# Side-chain changes in an antibody Fv against an MSBL1 antitoxin

The starting design was an antibody Fv positioned against a largely helical surface of an antitoxin from candidate division MSBL1. All structures and binding changes described here were computed, not measured.

Target sequence (possibly a single domain): MSETVERGGEIRKDPNICDGAPVVEGTRTRVLDIVIAFEHEGLSPDEIVDRYPQLDLGDVHSALSYYYKNVEEIKEALRKKDELWAEK

Starting design: VH: EVQLQQSGPELVKPGASVKISCKTSGYTSTNSKTYWVKQSLGKSLEWIGGNLILIDFPTYKQFFKGKATLTVDKSSSTAYMELRSLTSEDSAVYYCARSLRGLRILMDFWGQGTSVTVSS VL: DIVMTQSQKFMSTSVGDRVSVTCKSSQNVRNLLAWYQQKPGQSPKALIYSISNRVSGVPDHFTGSGSGTDFTLTISNVQSADLAEYFCQQNTFFGSTFGGGTKLEIK

Predicted structure:
Amino acid sequence: MSETVERGGEIRKDPNICDGAPVVEGTRTRVLDIVIAFEHEGLSPDEIVDRYPQLDLGDVHSALSYYYKNVEEIKEALRKKDELWAEK
Amino acid sequence: EVQLQQSGPELVKPGASVKISCKTSGYTSTNSKTYWVKQSLGKSLEWIGGNLILIDFPTYKQFFKGKATLTVDKSSSTAYMELRSLTSEDSAVYYCARSLRGLRILMDFWGQGTSVTVSS
Amino acid sequence: DIVMTQSQKFMSTSVGDRVSVTCKSSQNVRNLLAWYQQKPGQSPKALIYSISNRVSGVPDHFTGSGSGTDFTLTISNVQSADLAEYFCQQNTFFGSTFGGGTKLEIK
């Protein structure tokens, strides 16, 4: 069984990348970073691409789709990140 | 016009809890953020926390973790803050505020404030 | 974590003057910086977002500027209605902080 790496638009978890957090395949950009940009800062997908030049629109929309389909997972990731901020 | 209507003044005894409501009228989108701010008499504004409404995800200033609990009822466009274990230091005016789409970092609509007085 | 410092707690000015309210953050807050006005007895009102963008309906004699850690709200041609307290605010996702406020008095 071979590993299949799809270019662009895939969301992957790898324990060696961002502690296994969901990322845009081929990047270290976490789904939760895109969620914060979208939900908190109110950036459009176009504006998110401008901030993350390694991403295209397909990548951003895939991350947002993953978020909407996995809200509880993303909330847990956000809560965990919030706890790390609080420890400092 | 968008309005945020907060529940009325509270006069309570030490150790009690209060739950302040904040209802938004004229706007029903869940794609925004609700904020809560404390202002003691003659003092600065102090951020308590915010709630990302779509997913009901609250964040808090560290000092207010354990003191405040933020929730939302999306169907009624009402946000809530519960303050527990009240002391005289909790006496203040409490504001809710809400961002709109595209300006989520901005507290651009504010409630009228809810006075909480903790009798000692 | 992020401290917002408004070094001037009080400023006294006259109608027609130009005043600058300063705000310094303890670390870079990018453009997640806003300004609020609070008149006596009233709720705060948003003035400026993203450093320099005026909220709809805010008079054009309010301007915001700065970058990184140093920010300024400038009030040109001060009016008597500008008697208020002014707060800067940073708003990152996990935490927001207000400056201590600057009360503007009109002589």

Binder residues carry the prefix HC (heavy chain) or LC (light chain), and unprefixed residues belong to the target. Numbering is sequential along each chain and follows no antibody scheme.

The Fv engaged two neighbouring patches. Where one helix ran into a loop, HC Arg104 and LC Arg30 formed salt bridges with Glu39 and Glu41, respectively, while HC Lys33 and LC Asn91 hydrogen-bonded to His40. The helical stretch from Tyr67 to Trp85 supported HC Ile55, HC Phe57 and LC Phe94, and its Asp82 paired with the framework residue HC Lys65. Each variant was made from, and compared with, the best design so far, termed the incumbent.

## 1. HC L52I/T59F and LC F93N/G95Y

In CDR-H2, HC Leu52 lay against Glu39, and in CDR-L3, LC Phe93 contacted Ile36, His40 and Leu78. HC Thr59 and LC Gly95 had no stable partners. Introducing the four changes was predicted to raise binding, and the variant became the incumbent.

In a shifted pose, HC Ile52 retained Glu39 and HC Phe59 reached His40. LC Asn93 made a backbone hydrogen bond to Glu41, LC Tyr95 hydrogen-bonded to Asp82, and both packed against Trp85. The new aromatic contacts plausibly helped, although no change was tested alone.

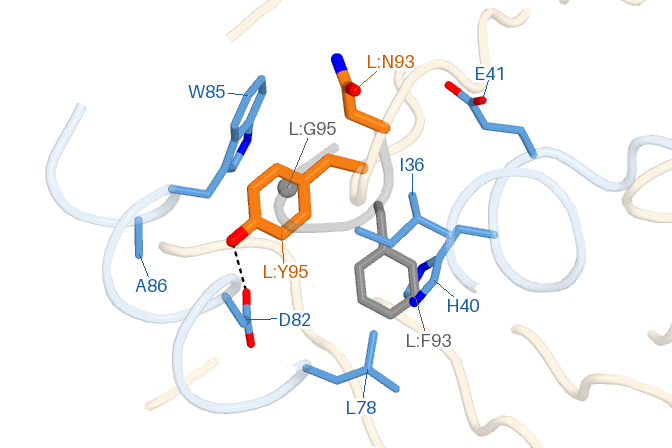
LC F93N/G95Y near His40, Glu41, Asp82 and Trp85, with old side chains gray, new ones orange and target residues blue. Here and below, any dashes link polar atoms that lie close in one sampled model; the text goes by what most predictions agree on, which may be fewer bonds.

## 2. HC L54I

HC Leu54 rested on Tyr68. Under L54I, predicted affinity hardly moved, and the incumbent stood. Isoleucine kept the same contact, suggesting that either aliphatic shape suited the ring.

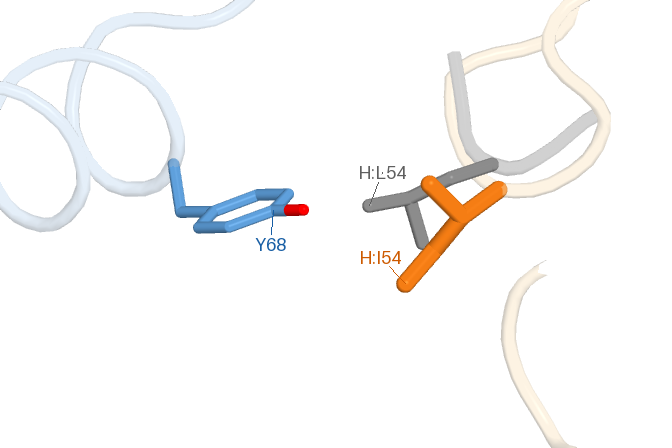
HC L54I beside Tyr68.

## 3. HC K33T

HC Lys33, in CDR-H1, packed against Glu39 and hydrogen-bonded to its backbone. Introducing K33T into the binder raised its predicted affinity, and the change was kept. Threonine only grazed Glu39, so the contacts did not explain the gain. A shorter, neutral residue may have avoided the cost of confining and desolvating a lysine.

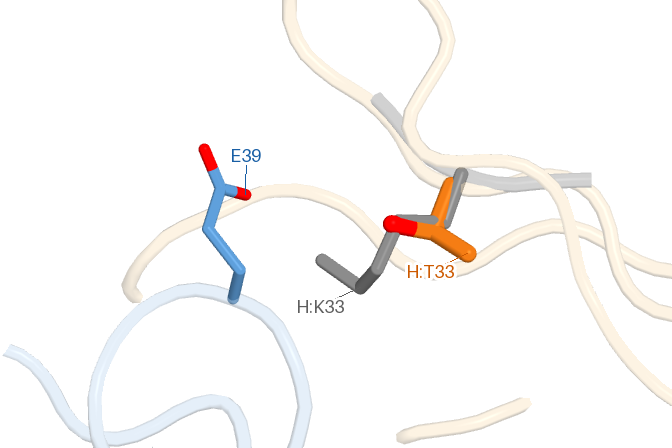
HC K33T beside Glu39.

## 4. HC I52H/R101Y and LC N93K/F94Q

HC Ile52 touched Glu39, while HC Arg101 in CDR-H3 formed a salt bridge with it and contacted Phe38 and Tyr68. LC Asn93 engaged Glu41 and Trp85, and LC Phe94 lay among Ile36, His40, Leu78, Lys81, Asp82 and Trp85. The prediction marked this variant as probably a far worse binder, and it was discarded.

No reliable pose emerged. Removing both a charge pair and a broadly packed ring was a possible cause.

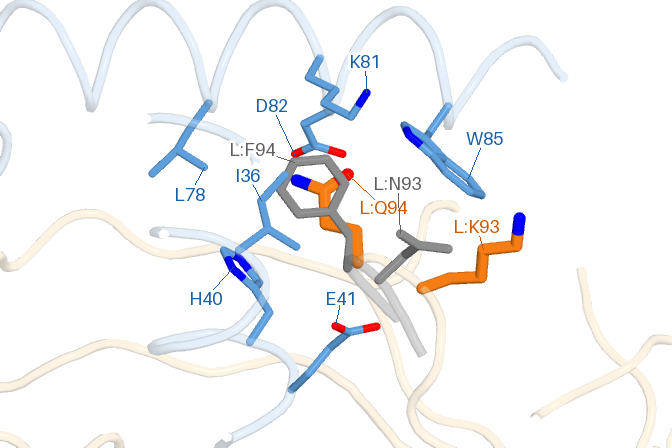
LC N93K/F94Q superimposed on the earlier pose, near Ile36, His40, Glu41 and Trp85.

## 5. LC N91L

LC Asn91 hydrogen-bonded to the backbone of His40. Introducing N91L was predicted to lower binding sharply, so asparagine stayed.

Leucine, similar in size but lacking the amide, scarcely reached His40. HC Arg101 also lost Phe38 and its salt bridge to Glu39, which paired with HC Arg104 instead. The hydrogen bond therefore probably helped to position more than its own loop.

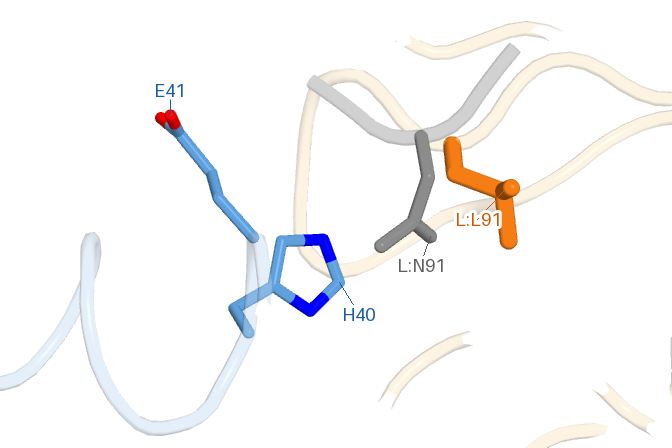
LC N91L beside His40 and Glu41.

## 6. HC I55L/F59W/G102N and LC T92H

HC Ile55 contacted Tyr67, Val71 and Lys75, and HC Phe59 met His40. HC Gly102 skimmed Phe38 and the Gly42–Ser44 loop, and LC Thr92 brushed Glu41. Under these changes, computed affinity fell steeply, and the incumbent remained.

The pose shifted. HC Leu55 exchanged Val71 for Leu78, HC Trp59 added Lys88, and neither HC Asn102 nor LC His92 held a contact. The salt bridge from HC Lys65 to Asp82 broke. Added bulk may have displaced the Fv.

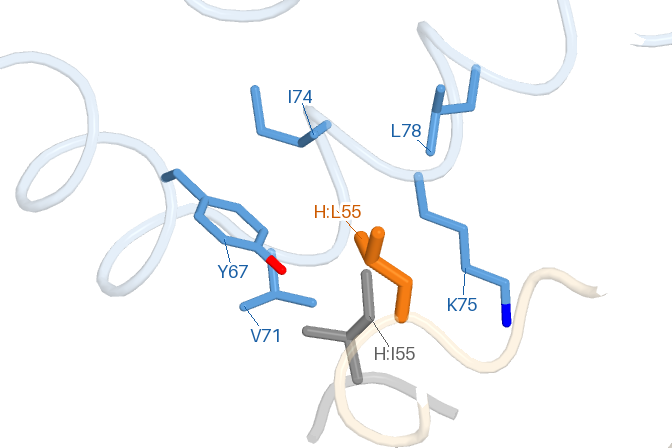
HC I55L among Tyr67, Val71, Lys75 and Leu78.

## 7. HC F59T/R101N

HC Phe59 packed against His40, and HC Arg101 engaged Phe38, Glu39 and Tyr68. Introducing F59T/R101N greatly lowered the binder's predicted affinity, and neither change was kept.

HC Thr59 merely brushed Asp82, and HC Asn101 found no lasting partner. The shorter side chains apparently could not replace the aromatic packing and the salt bridge, though the two losses could not be weighed separately.

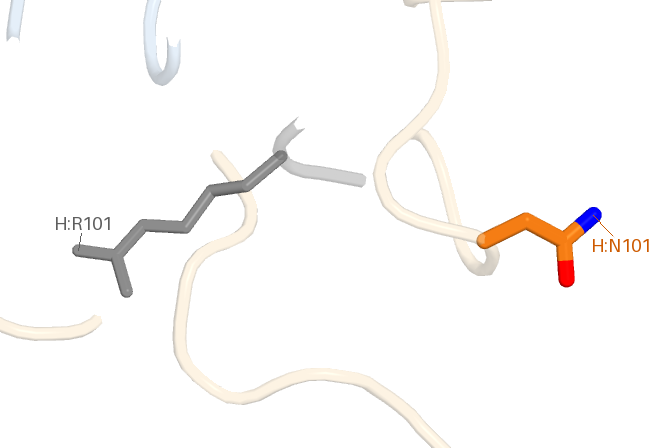
HC R101N, with the old binder superimposed on the new pose and no target residue near enough to draw.

## 8. HC I105G and LC T92S

HC Ile105 had no consistent target contact, and LC Thr92 lightly touched Glu41. The prediction identified this variant as probably a better binder, and it became the incumbent.

Both new residues made only marginal contacts, but HC Gly102, HC Leu103 and HC Arg104 gained main-chain hydrogen bonds to the backbone of Gly42. Some packing on Glu47 and Leu78 was lost. Glycine may have let CDR-H3 settle against the target loop, although serine could also have contributed.

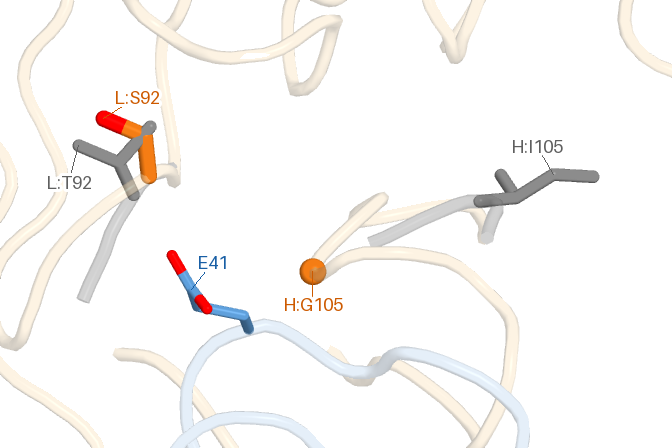
HC I105G and LC T92S near Glu41, with the old binder superimposed on the new pose.

## 9. HC R101K and LC L32I

HC Arg101 contacted Phe38 and paired with Glu39, while LC Leu32 in CDR-L1 lay against Glu41. Introducing both changes was expected from the computation to lower binding, and they were dropped.

Both replacements preserved these contacts, leaving the decline largely unexplained. LC Phe94 lost Lys81, which hinted at a subtly altered fit.

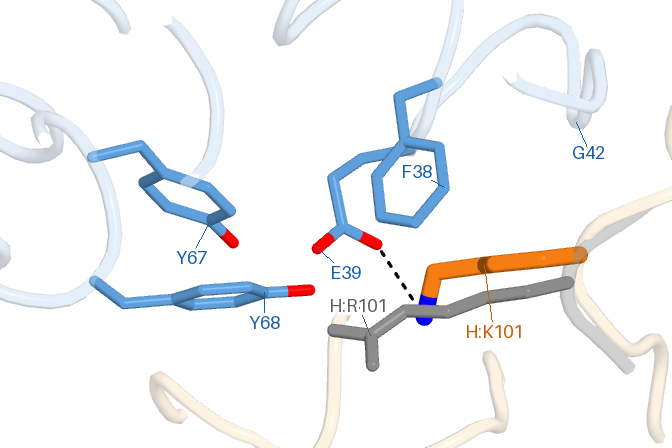
HC R101K near Phe38, Glu39 and Tyr68.

## 10. HC G105I and LC Y95G

Both changes restored starting residues. HC Gly105 had skimmed Glu41 and Gly42, and LC Tyr95 had engaged Asp82 and Trp85. Under the reversions, modelled affinity moved far downward, and the incumbent held.

Neither restored residue kept a steady contact, and the CDR-H3 backbone bonds to Gly42 vanished. This supported the proposed role of HC Gly105, but losing the tyrosine may have mattered too.

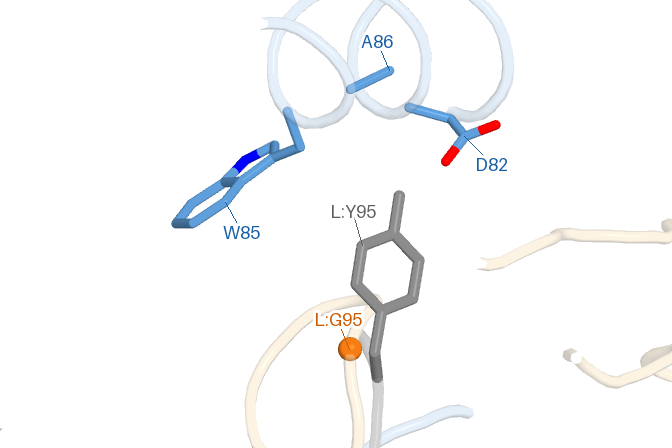
LC Y95G beside Asp82, Trp85 and Ala86.

## 11. HC F59R/R101E and LC N91H/N93H

HC Phe59 and LC Asn91 both engaged His40, HC Arg101 paired with Glu39, and LC Asn93 rested on Trp85. Introducing this set into the binder severely lowered its predicted affinity, and it was rejected.

The Fv could not be placed with confidence. Repulsion between HC Glu101 and Glu39, or disruption around His40, may have contributed.

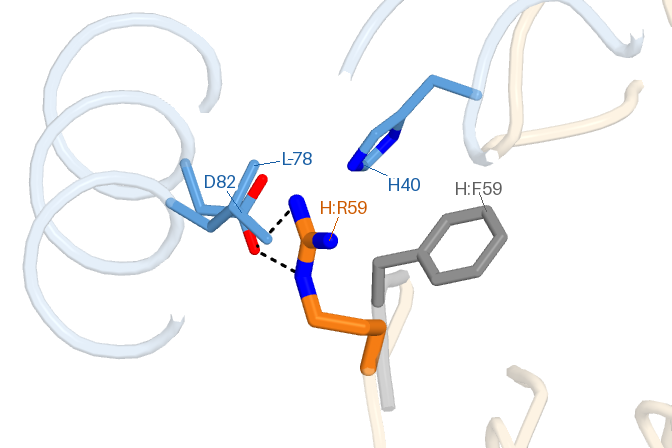
HC F59R near His40, Leu78 and Asp82.

## 12. HC T34M

HC Thr34, in CDR-H1, made no persistent contact with the target. T34M was computed to be probably a neutral change and was not adopted. Methionine likewise stayed off the target, which likely explained the tolerance despite small packing differences elsewhere.

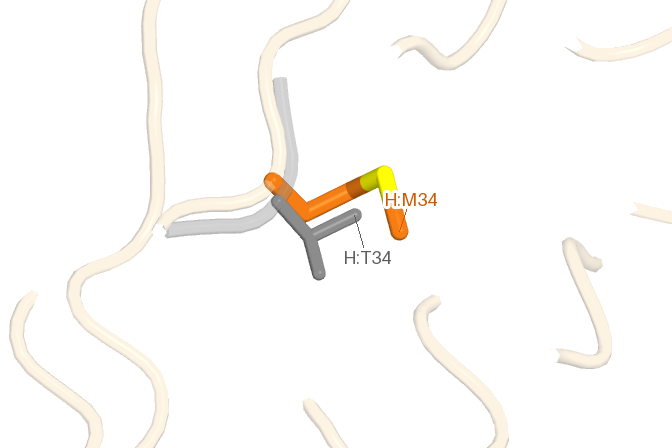
HC T34M, with no target residue close enough to show.

## 13. HC L54G/G102D and LC R30K/F94D

HC Leu54 touched Tyr68, HC Gly102 bonded to Gly42, and LC Arg30 paired with Glu41. LC Phe94 packed against Ile36, His40, Lys81 and Trp85. Introducing these changes was predicted to lower binding greatly, and the incumbent was retained.

LC Asp94 formed a salt bridge with Lys81 but gave up the ring's packing. HC Gly54 lost Tyr68, HC Asp102 only grazed Gly42, and LC Lys30 lost Glu41 while remaining near the like-charged Arg51. One new charge pair apparently could not offset such widespread losses.

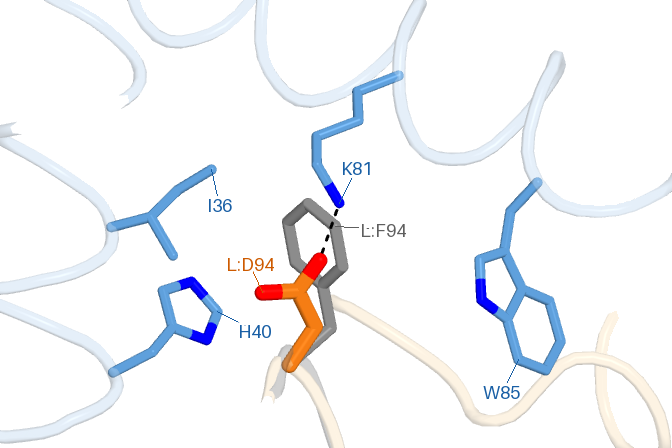
LC F94D among Ile36, His40, Lys81 and Trp85.

## 14. HC I52S/R104F and LC R30E/N91H

HC Ile52 contacted Glu39, and HC Arg104 engaged Gly42 and Leu43 and paired with Glu47. LC Arg30 and LC Asn91 held Glu41 and His40, respectively. Under this combination, predicted affinity dropped steeply, and nothing was carried forward.

The resulting pose was uncertain. Removing two arginines that faced glutamates, together with the amide at His40, offered a plausible explanation.

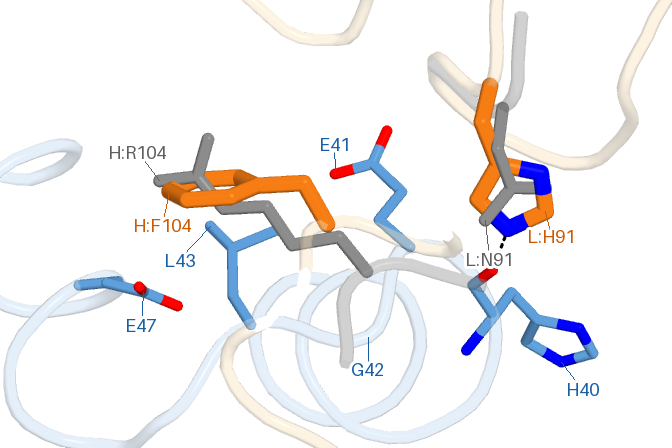
HC R104F and LC N91H near His40, Gly42, Leu43 and Glu47.

## 15. HC I55Y and LC Y95H

HC Ile55 lay against Tyr67, Val71 and Lys75, with a backbone hydrogen bond to the last, and LC Tyr95 engaged Asp82 and Trp85. Introducing the pair greatly lowered the binder's computed affinity, leaving the incumbent in place.

HC Tyr55 exchanged Lys75 for Tyr68, which HC Leu54 lost, and LC His95 only brushed His40. Crowding in CDR-H2 and lost contacts in CDR-L3 could each have been responsible.

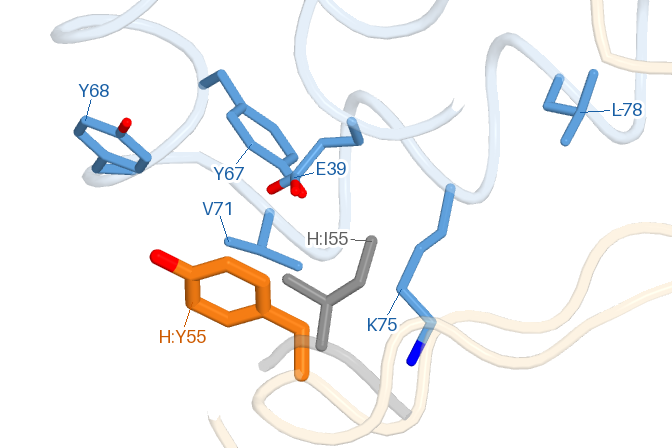
HC I55Y among Tyr67, Tyr68, Val71 and Lys75.

## The final design and the target's preferences

Variant 8 was the best overall and was predicted to bind far better than the start, with a confidently modelled interface. It carried HC K33T/L52I/T59F/I105G and LC T92S/F93N/G95Y.

Final design: VH: EVQLQQSGPELVKPGASVKISCKTSGYTSTNSTTYWVKQSLGKSLEWIGGNIILIDFPFYKQFFKGKATLTVDKSSSTAYMELRSLTSEDSAVYYCARSLRGLRGLMDFWGQGTSVTVSS VL: DIVMTQSQKFMSTSVGDRVSVTCKSSQNVRNLLAWYQQKPGQSPKALIYSISNRVSGVPDHFTGSGSGTDFTLTISNVQSADLAEYFCQQNSNFYSTFGGGTKLEIK

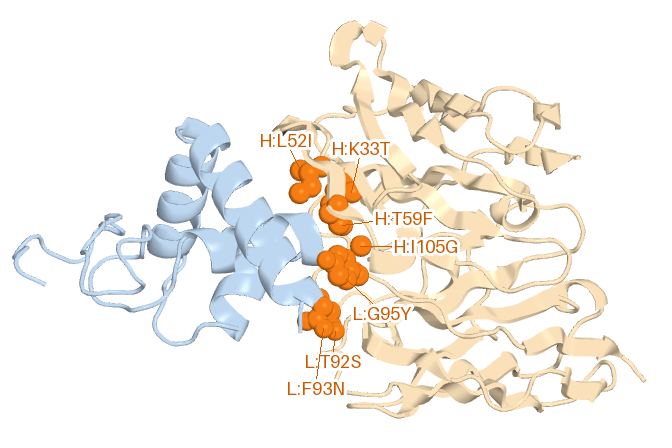
The final complex, with the target pale blue, the binder pale orange and side chains that differ from the start as orange spheres.

Around Glu39 to Glu47, the predictions favored hydrogen bonding and complementary charge. Single changes supported the amide of LC Asn91 at the His40 backbone, and HC Thr33 over lysine. Combined changes pointed less directly to HC Arg101, LC Arg30 and HC Arg104 opposite Glu39, Glu41 and Glu47, respectively. They also favored HC Gly102 and HC Gly105, in a loop whose backbone met Gly42.

Along the helices, the predictions favored aliphatic HC Ile55 near Val71 and Lys75, with either leucine or isoleucine at HC position 54. Aromatic rings suited the remaining surface, again on evidence from combined changes: HC Phe59 at His40, LC Phe94 between Ile36 and Trp85, and LC Tyr95 at Asp82 and Trp85. The predictions disfavored variants that replaced these rings, removed the amide of LC Asn91, put bulk in place of the CDR-H3 glycines, or neutralized or reversed the charges facing the glutamates.